# Side-chain replacements in a minibinder against an Alistipes DUF3244 protein

The target is a DUF3244 domain-containing protein from Alistipes, and the sequence here may be a single domain of it. Its site consists of a helix near the C terminus, the lysine-rich tail that follows, and a neighboring strand and loop.

Target sequence: MGQYKYGRRNQKLMTNLIFFGIPASWSLYLAVDYFQGDSSRGFFGLLPPEIRLYAFMSSLAIGIGVAYVGFRSMVKGSQIDGEIRLEAGRLRMDVRYGNRVEPVELEIRELTFVENDDERMRIASPGGEYIFNSSGFVSGDEYQKFRMEMTCEKYKK

Starting minibinder, 87 residues: SKEEAEKIIEEAENMVKEVEKIADKETIKKAKLVAFMVKYYVRNPSEESYEEVKYFSESALDILLEEGKEEVVKIIKDFLKKNGIID

This is the structural model for those sequences.
Amino acid sequence: MGQYKYGRRNQKLMTNLIFFGIPASWSLYLAVDYFQGDSSRGFFGLLPPEIRLYAFMSSLAIGIGVAYVGFRSMVKGSQIDGEIRLEAGRLRMDVRYGNRVEPVELEIRELTFVENDDERMRIASPGGEYIFNSSGFVSGDEYQKFRMEMTCEKYKK
Amino acid sequence: SKEEAEKIIEEAENMVKEVEKIADKETIKKAKLVAFMVKYYVRNPSEESYEEVKYFSESALDILLEEGKEEVVKIIKDFLKKNGIID
């Protein structure tokens, strides 16, 4: 009987900081420069006066948009968050559907393995598709152990 | 040993590359799974992991033989025999 803890990992925080947080902060810094800087010497001083307002509004919109995408990425929970159990050829886990969490039990032999590689496993059942990212496990070793057990059970005579 | 495990892992990846040259997508997936299970075994050796890898490998070879993939079967079988997974 295999038991695995699965959920969001802190690696998403670092990824979001680099790809969304820093660019968003830079765009907002440029917006602040627009209001506080001398227009002849600041970044916006390099632009013709008639387009400075549009450039500022675009910079602000971009900054807000990137910040929103980063915020959504940070608060987006995984569909599966909790303990995964493999018992008697069955996969048992709690699955989030919007605001509710439902227990799901799947027969491993009846699943379709859409993806089964080092980074993630995607399985399909009549009830839907489920994705297990390597980063969602305690460690990569735990994912590989989970992957081994699932694969062996799927192809067991 | 660590060097022997890395050699076997490299050979598993080479086996997959040889299969990729001649096989369809579904056959390549089976070869990749065999390679994964051998790599798992060499990184986590135990009697249980050996028996699981052997069983899966023999089953995969039987299925591929039934599908008429004799060339792929030879490639995978040669790799498995070289590394002591099957007789």

The binder faces this site with its helices 2 and 3. All structures and outcomes below are computed predictions, and none has been tested in an experiment. Each mutant is made from the best design so far, called the baseline, and is compared with it. Replacements are always in the binder.

## Helix 3 and the end of the target helix

The first mutant has F to L at position 56, where the phenylalanine rests against target T151 and Y155. The replacement is predicted to be neutral for binding, and the baseline stays. Leucine touches target C152 and Y155, while binder L33 loses target N116. A smaller hydrophobic side chain appears adequate here.

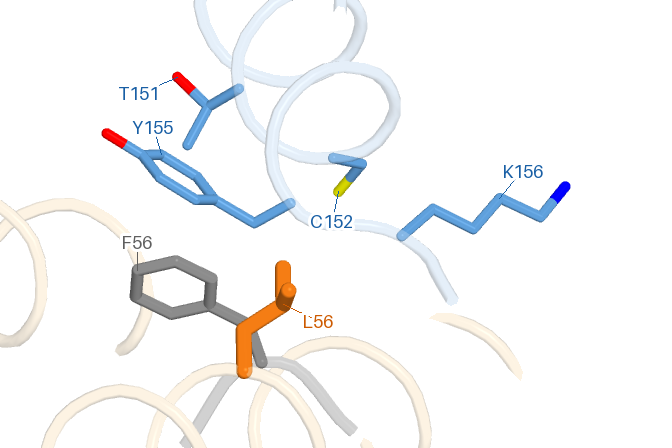
F to L at position 56 beside target T151, C152, Y155 and K156, with the old side chain gray, the new one orange and target residues blue. In every panel, a dashed line is a polar contact in that particular model; a bond that most other predictions lack is treated as absent in the text.

Y to W at position 55 replaces a tyrosine that lies along target K156 and K157 and hydrogen bonds to the K157 backbone. The prediction is a better binder, and this mutant becomes the baseline. Tryptophan gives up the hydrogen bond but touches both lysines and reaches target Y155, so its broader ring may repay the loss.

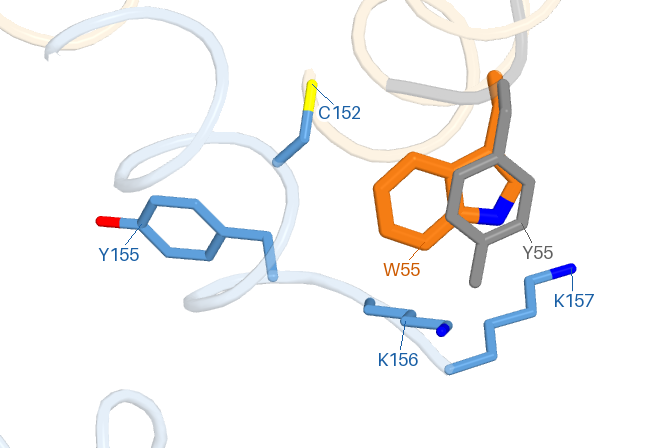
Y to W at position 55, with target C152, Y155, K156 and K157.

## Helix 2 across the target's strand and helix

L to Q at position 33 changes a leucine that contacts target N116 in this baseline. The expected result is a large loss in affinity, so leucine stays. The mutant cannot be placed on the target with confidence. One possible reason is that a polar amide is costly to bury where a hydrocarbon fits.

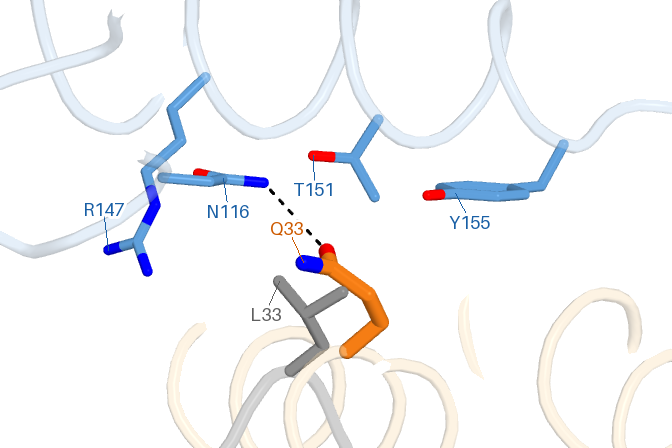
L to Q at position 33, with target N116, R147, T151 and Y155.

The next mutant combines Y to F at position 40 with E to M at position 52, on helix 3. The tyrosine covers target Q144, K145 and M148, and the glutamate touches target C152. The pair is predicted to be unfavorable for binding and is dropped. No reliable bound arrangement emerges, and this mutant alone cannot show which replacement is responsible.

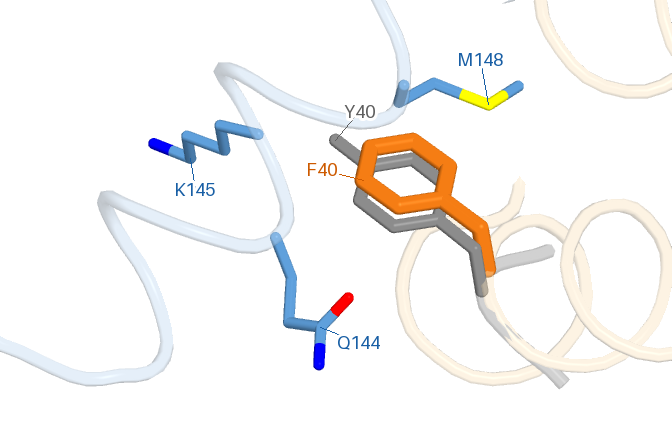
Y to F at position 40, with target Q144, K145 and M148.

F to R at position 36 replaces a ring that sits against target R147 and M148. This is modelled as a much worse binder, and phenylalanine is retained. The mutant's placement is uncertain, but arginine would put a positive charge near target R147 and take a nonpolar partner away from M148, which could explain the result.

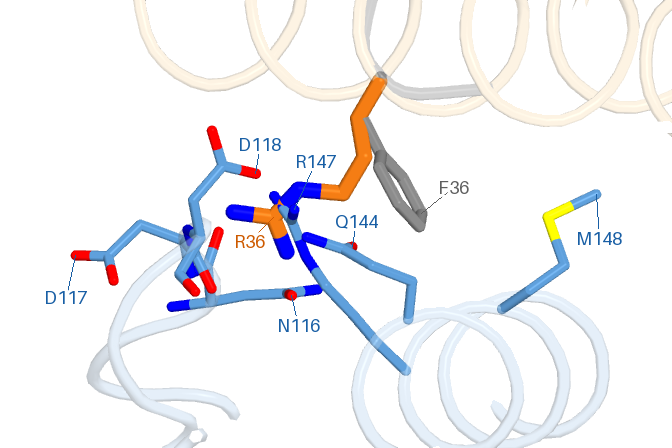
F to R at position 36, with the mutant overlaid on the earlier design's pose near target N116, D118, Q144, R147 and M148.

## Both helices around target M148 and Y155

A to M at position 60 lengthens a helix 3 residue that has no consistent contact with the target. A gain in affinity is predicted, and the mutant becomes the baseline. Methionine reaches target Y155. Binder L33 also gains target T151 and Y155, and binder M37 gains C152, while binder E52 and W55 lose target C152 and K157, respectively. The longer side chain probably helps complete a hydrophobic patch around the target tyrosine.

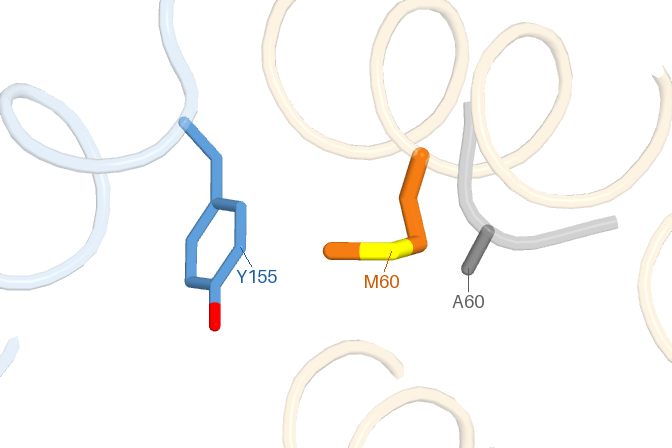
A to M at position 60, with target Y155.

F to P at position 36 removes the ring lying on target R147 and M148. It is computed to be strongly unfavorable for binding and is not kept. Proline touches target Q144, and the binder shifts. Binder K30, Y40 and W55 pick up target Y155, D141 and C152, respectively, while binder L33, M37 and Y40 lose target Y155, C152 and Q144. The missing ring and proline's tendency to disrupt helices may both contribute.

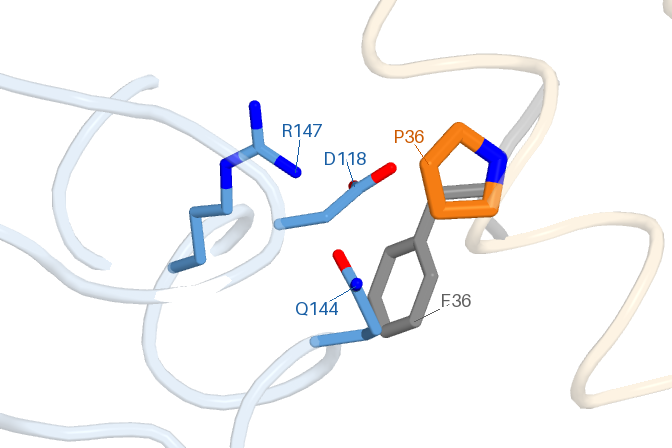
F to P at position 36, with the old binder overlaid on the new pose near target D118, Q144 and R147.

L to K at position 33 comes together with F to N at position 56. Both original residues touch target T151 and Y155, with the leucine also reaching N116 and the phenylalanine C152. The mutant is predicted to be a far worse binder and is set aside. It has no dependable docked position. Charged and polar groups probably suit this patch poorly, though their separate effects are unknown.

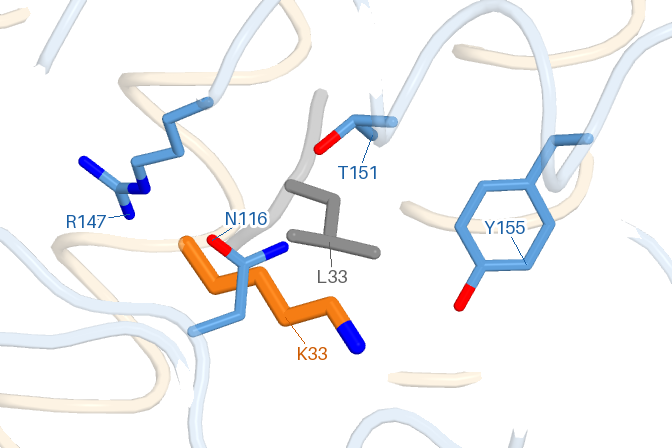
L to K at position 33, with target N116, R147, T151 and Y155.

M to L at position 60 exchanges the methionine on target Y155 for a branched side chain. No real difference in affinity is expected, and methionine stays. Leucine meets the same tyrosine, suggesting that either hydrophobic side chain has enough reach.

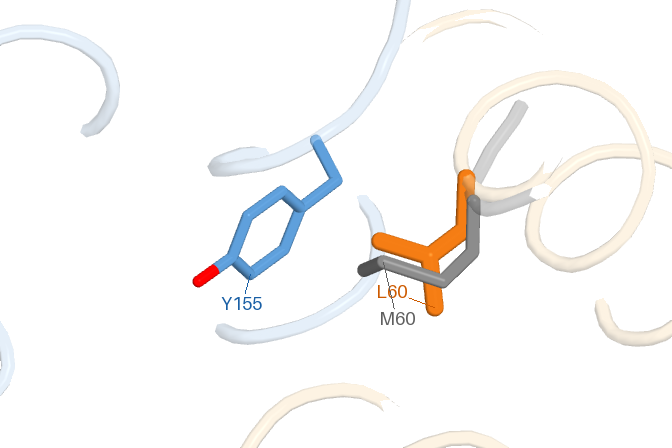
M to L at position 60, with target Y155.

T to V at position 27 alters a helix 2 residue with no persistent target contact. The replacement is modelled as neutral for binding and is not carried forward. Valine also makes no lasting contact, which probably explains the outcome, although binder F56 loses its contact with target C152.

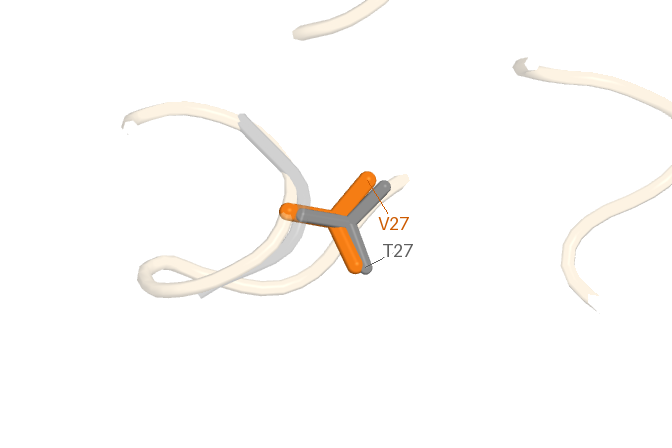
T to V at position 27, with no target residue close enough to draw.

Another mutant pairs F to M at position 56 with D to Y at position 62, both on helix 3. The phenylalanine lies against target T151, C152 and Y155, and the aspartate only grazes target K157. The prediction is a much worse binder, leaving the baseline unchanged. The modelled complex is too uncertain to explain the loss, and neither replacement can be singled out.

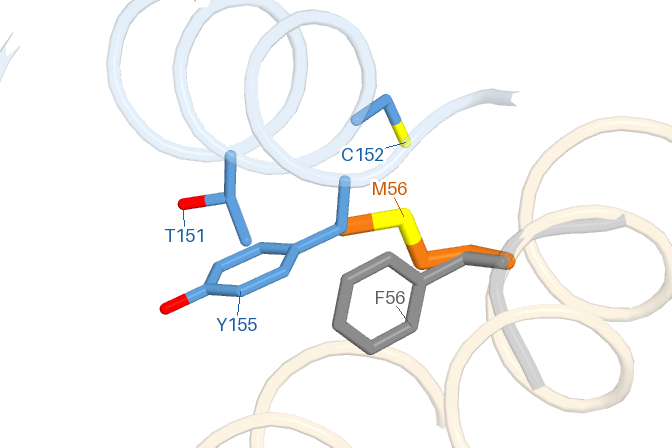
F to M at position 56, with the mutant overlaid on the earlier design's pose near target T151, C152 and Y155.

F to R at position 36 now appears in the baseline carrying M60, where the ring still contacts target R147 and M148. A large loss in affinity is predicted, and phenylalanine stays. Again no trustworthy placement results. Together with the proline mutant, this points to a need for nonpolar bulk at this position.

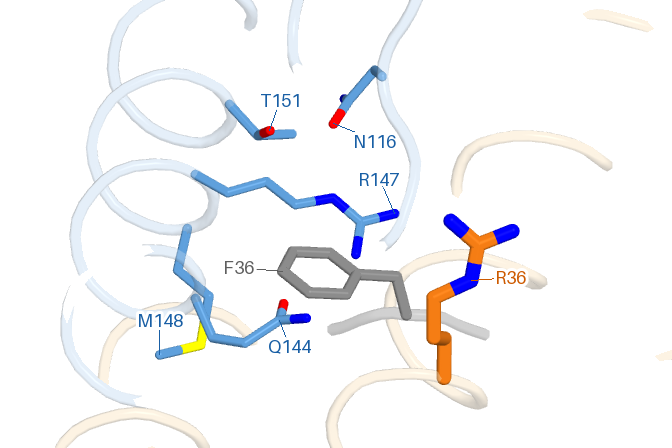
F to R at position 36, with target N116, Q144, R147, M148 and T151.

L to S at position 33 shortens the side chain spanning target N116, T151 and Y155. This is predicted to be unfavorable for binding, so leucine is retained. Serine keeps only target Y155. Binder K29 gains a hydrogen bond to the backbone of target F113, and binder K30 and F36 reach target Y155 and T151, respectively. These additions apparently do not make up for leucine's hydrophobic packing.

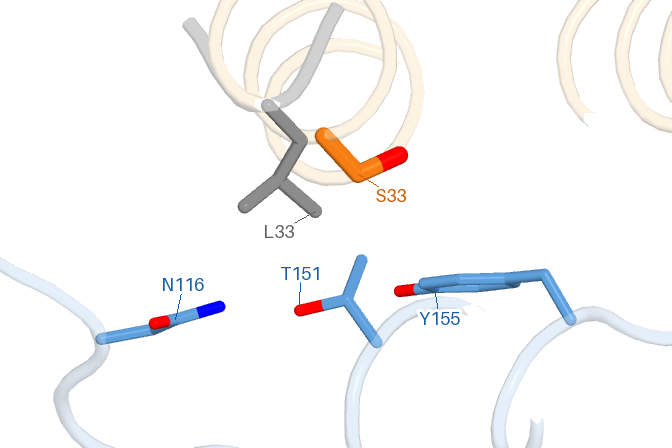
L to S at position 33, with target N116, T151 and Y155.

## Helix 3 along the target's tail

W to Y at position 55 restores the starting residue in place of a tryptophan that now rests only on target K156. The mutant is modelled as a better binder and becomes the baseline. Tyrosine contacts target K156 and K157 and recovers the hydrogen bond to the K157 backbone. The preference here seems to depend on context: with binder M60 present, tryptophan covers less of the tail and may no longer offset the missing bond.

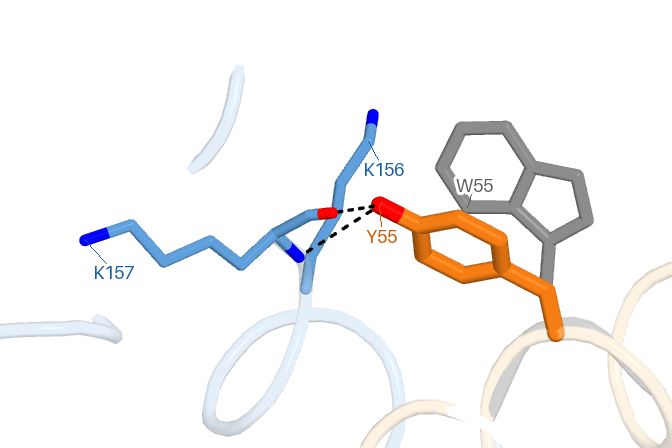
W to Y at position 55, with target K156 and K157.

E to K at position 52 is combined with S to N at position 59. The glutamate only brushes target M148 and C152, and the serine is just within reach of target Y155 and K157. A gain in affinity is expected, and both replacements enter the baseline. Lysine lies against target M148 and forms a salt bridge with E149. Asparagine hydrogen bonds to the backbone of target Y155 and rests against K157. Either the charge pairing or the backbone bond could help, and their contributions are not separated.

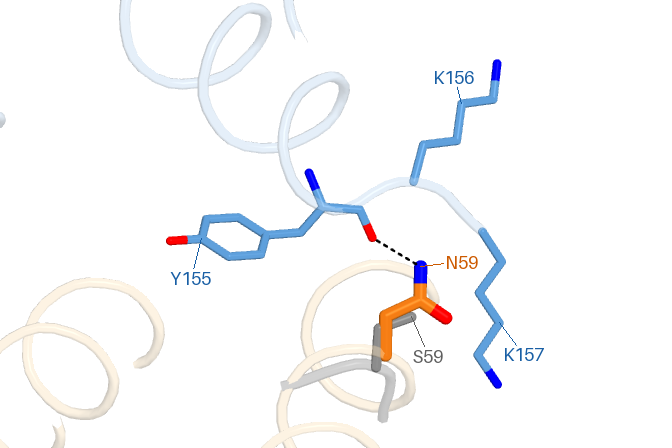
S to N at position 59, with target Y155, K156 and K157.

N to F at position 59 replaces the amide that bonds to the target Y155 backbone and touches K157. The replacement is computed to be unfavorable for binding, and asparagine stays. Phenylalanine contacts both residues but cannot make the hydrogen bond. The salt bridges from binder K52 to target E149 and from binder D62 to target K157 disappear, as does the contact of binder F56 with target C152. The bulky ring may change how helix 3 sits.

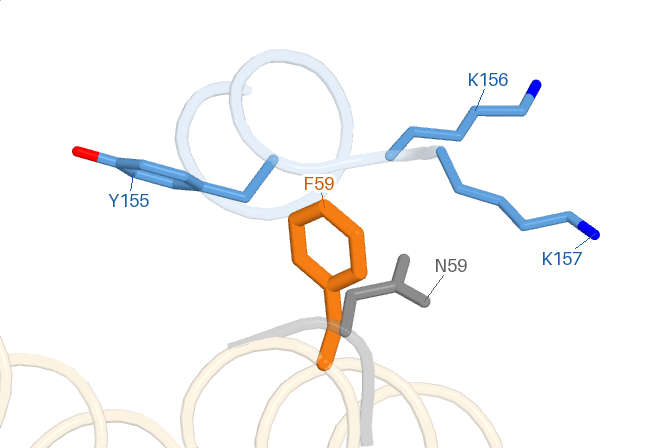
N to F at position 59, with target Y155, K156 and K157.

## Helix 2 near target Q144 and K145

Y to F at position 40, this time alone, removes the hydroxyl from the ring covering target Q144, K145 and M148. The prediction shows no real difference in affinity, and tyrosine stays. Phenylalanine keeps the same contacts, so the hydroxyl seems dispensable. This casts suspicion on E to M at position 52 in the earlier pair, although that baseline is different.

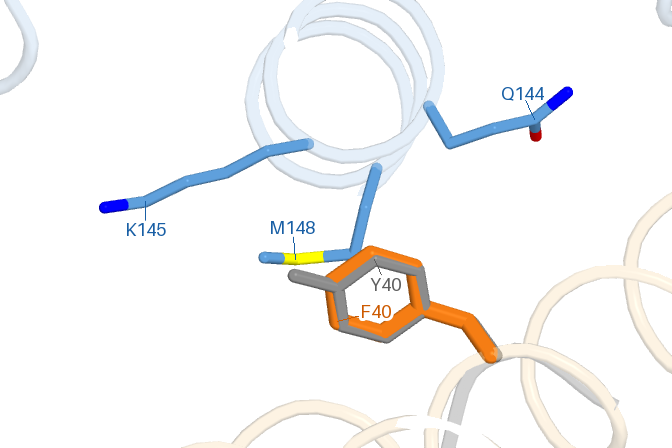
Y to F at position 40, with target Q144, K145 and M148.

Y to I at position 40 puts a branched aliphatic side chain in place of the ring on target Q144, K145 and M148. The mutant is predicted to be a far worse binder and is dropped. Isoleucine only skims target Q144 and M148, and binder K52 loses M148. It probably lacks the reach and flat face of an aromatic ring.

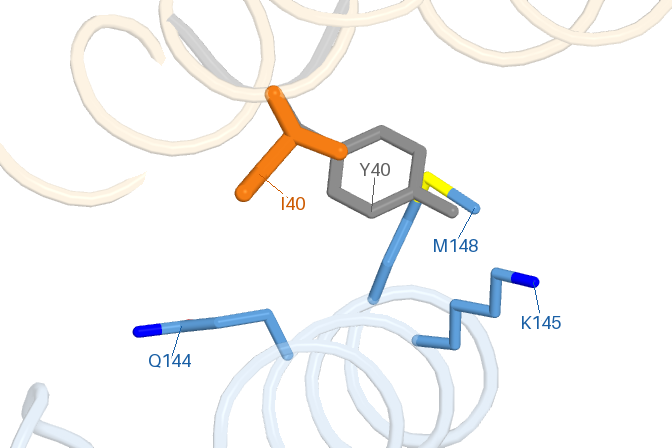
Y to I at position 40, with target Q144, K145 and M148.

## The whole interface

The best design carries E to K at position 52, S to N at position 59 and A to M at position 60, with tyrosine back at position 55. It is predicted to bind far better than the start, and its interface is modelled with confidence.

Final sequence: SKEEAEKIIEEAENMVKEVEKIADKETIKKAKLVAFMVKYYVRNPSEESYEKVKYFSENMLDILLEEGKEEVVKIIKDFLKKNGIID

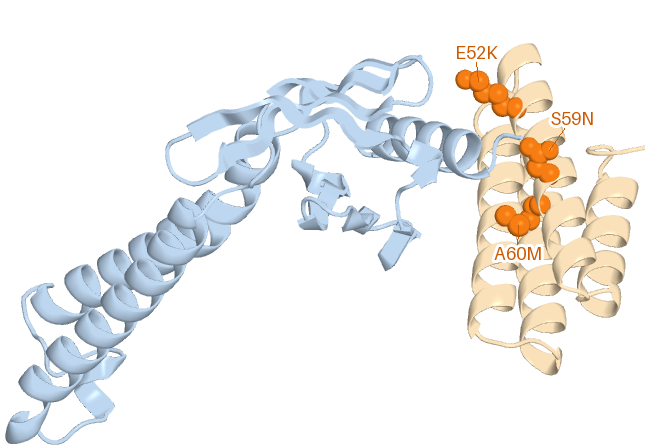
The final complex, with the target pale blue, the binder pale orange and the side chains that differ from the start as orange spheres.

The predictions favor a hydrophobic binder face along the target helix. On helix 2, that means leucine at position 33 against target N116, T151 and Y155, phenylalanine at 36 against target R147 and M148, and tyrosine or phenylalanine at 40. On helix 3, phenylalanine or leucine serves at 56, and methionine or leucine at 60 reaches target Y155. Binder M37 and I63 add to this face but are never varied.

Around that face, the predictions favor polar partners for target E149 and the tail. These are tyrosine at binder position 55 once M60 is present, and lysine at 52 together with asparagine at 59, with binder D62 pairing with target K157. They disfavor polar residues at position 33, arginine or proline at 36, isoleucine in place of the ring at 40, and phenylalanine in place of the hydrogen-bonding amide at 59.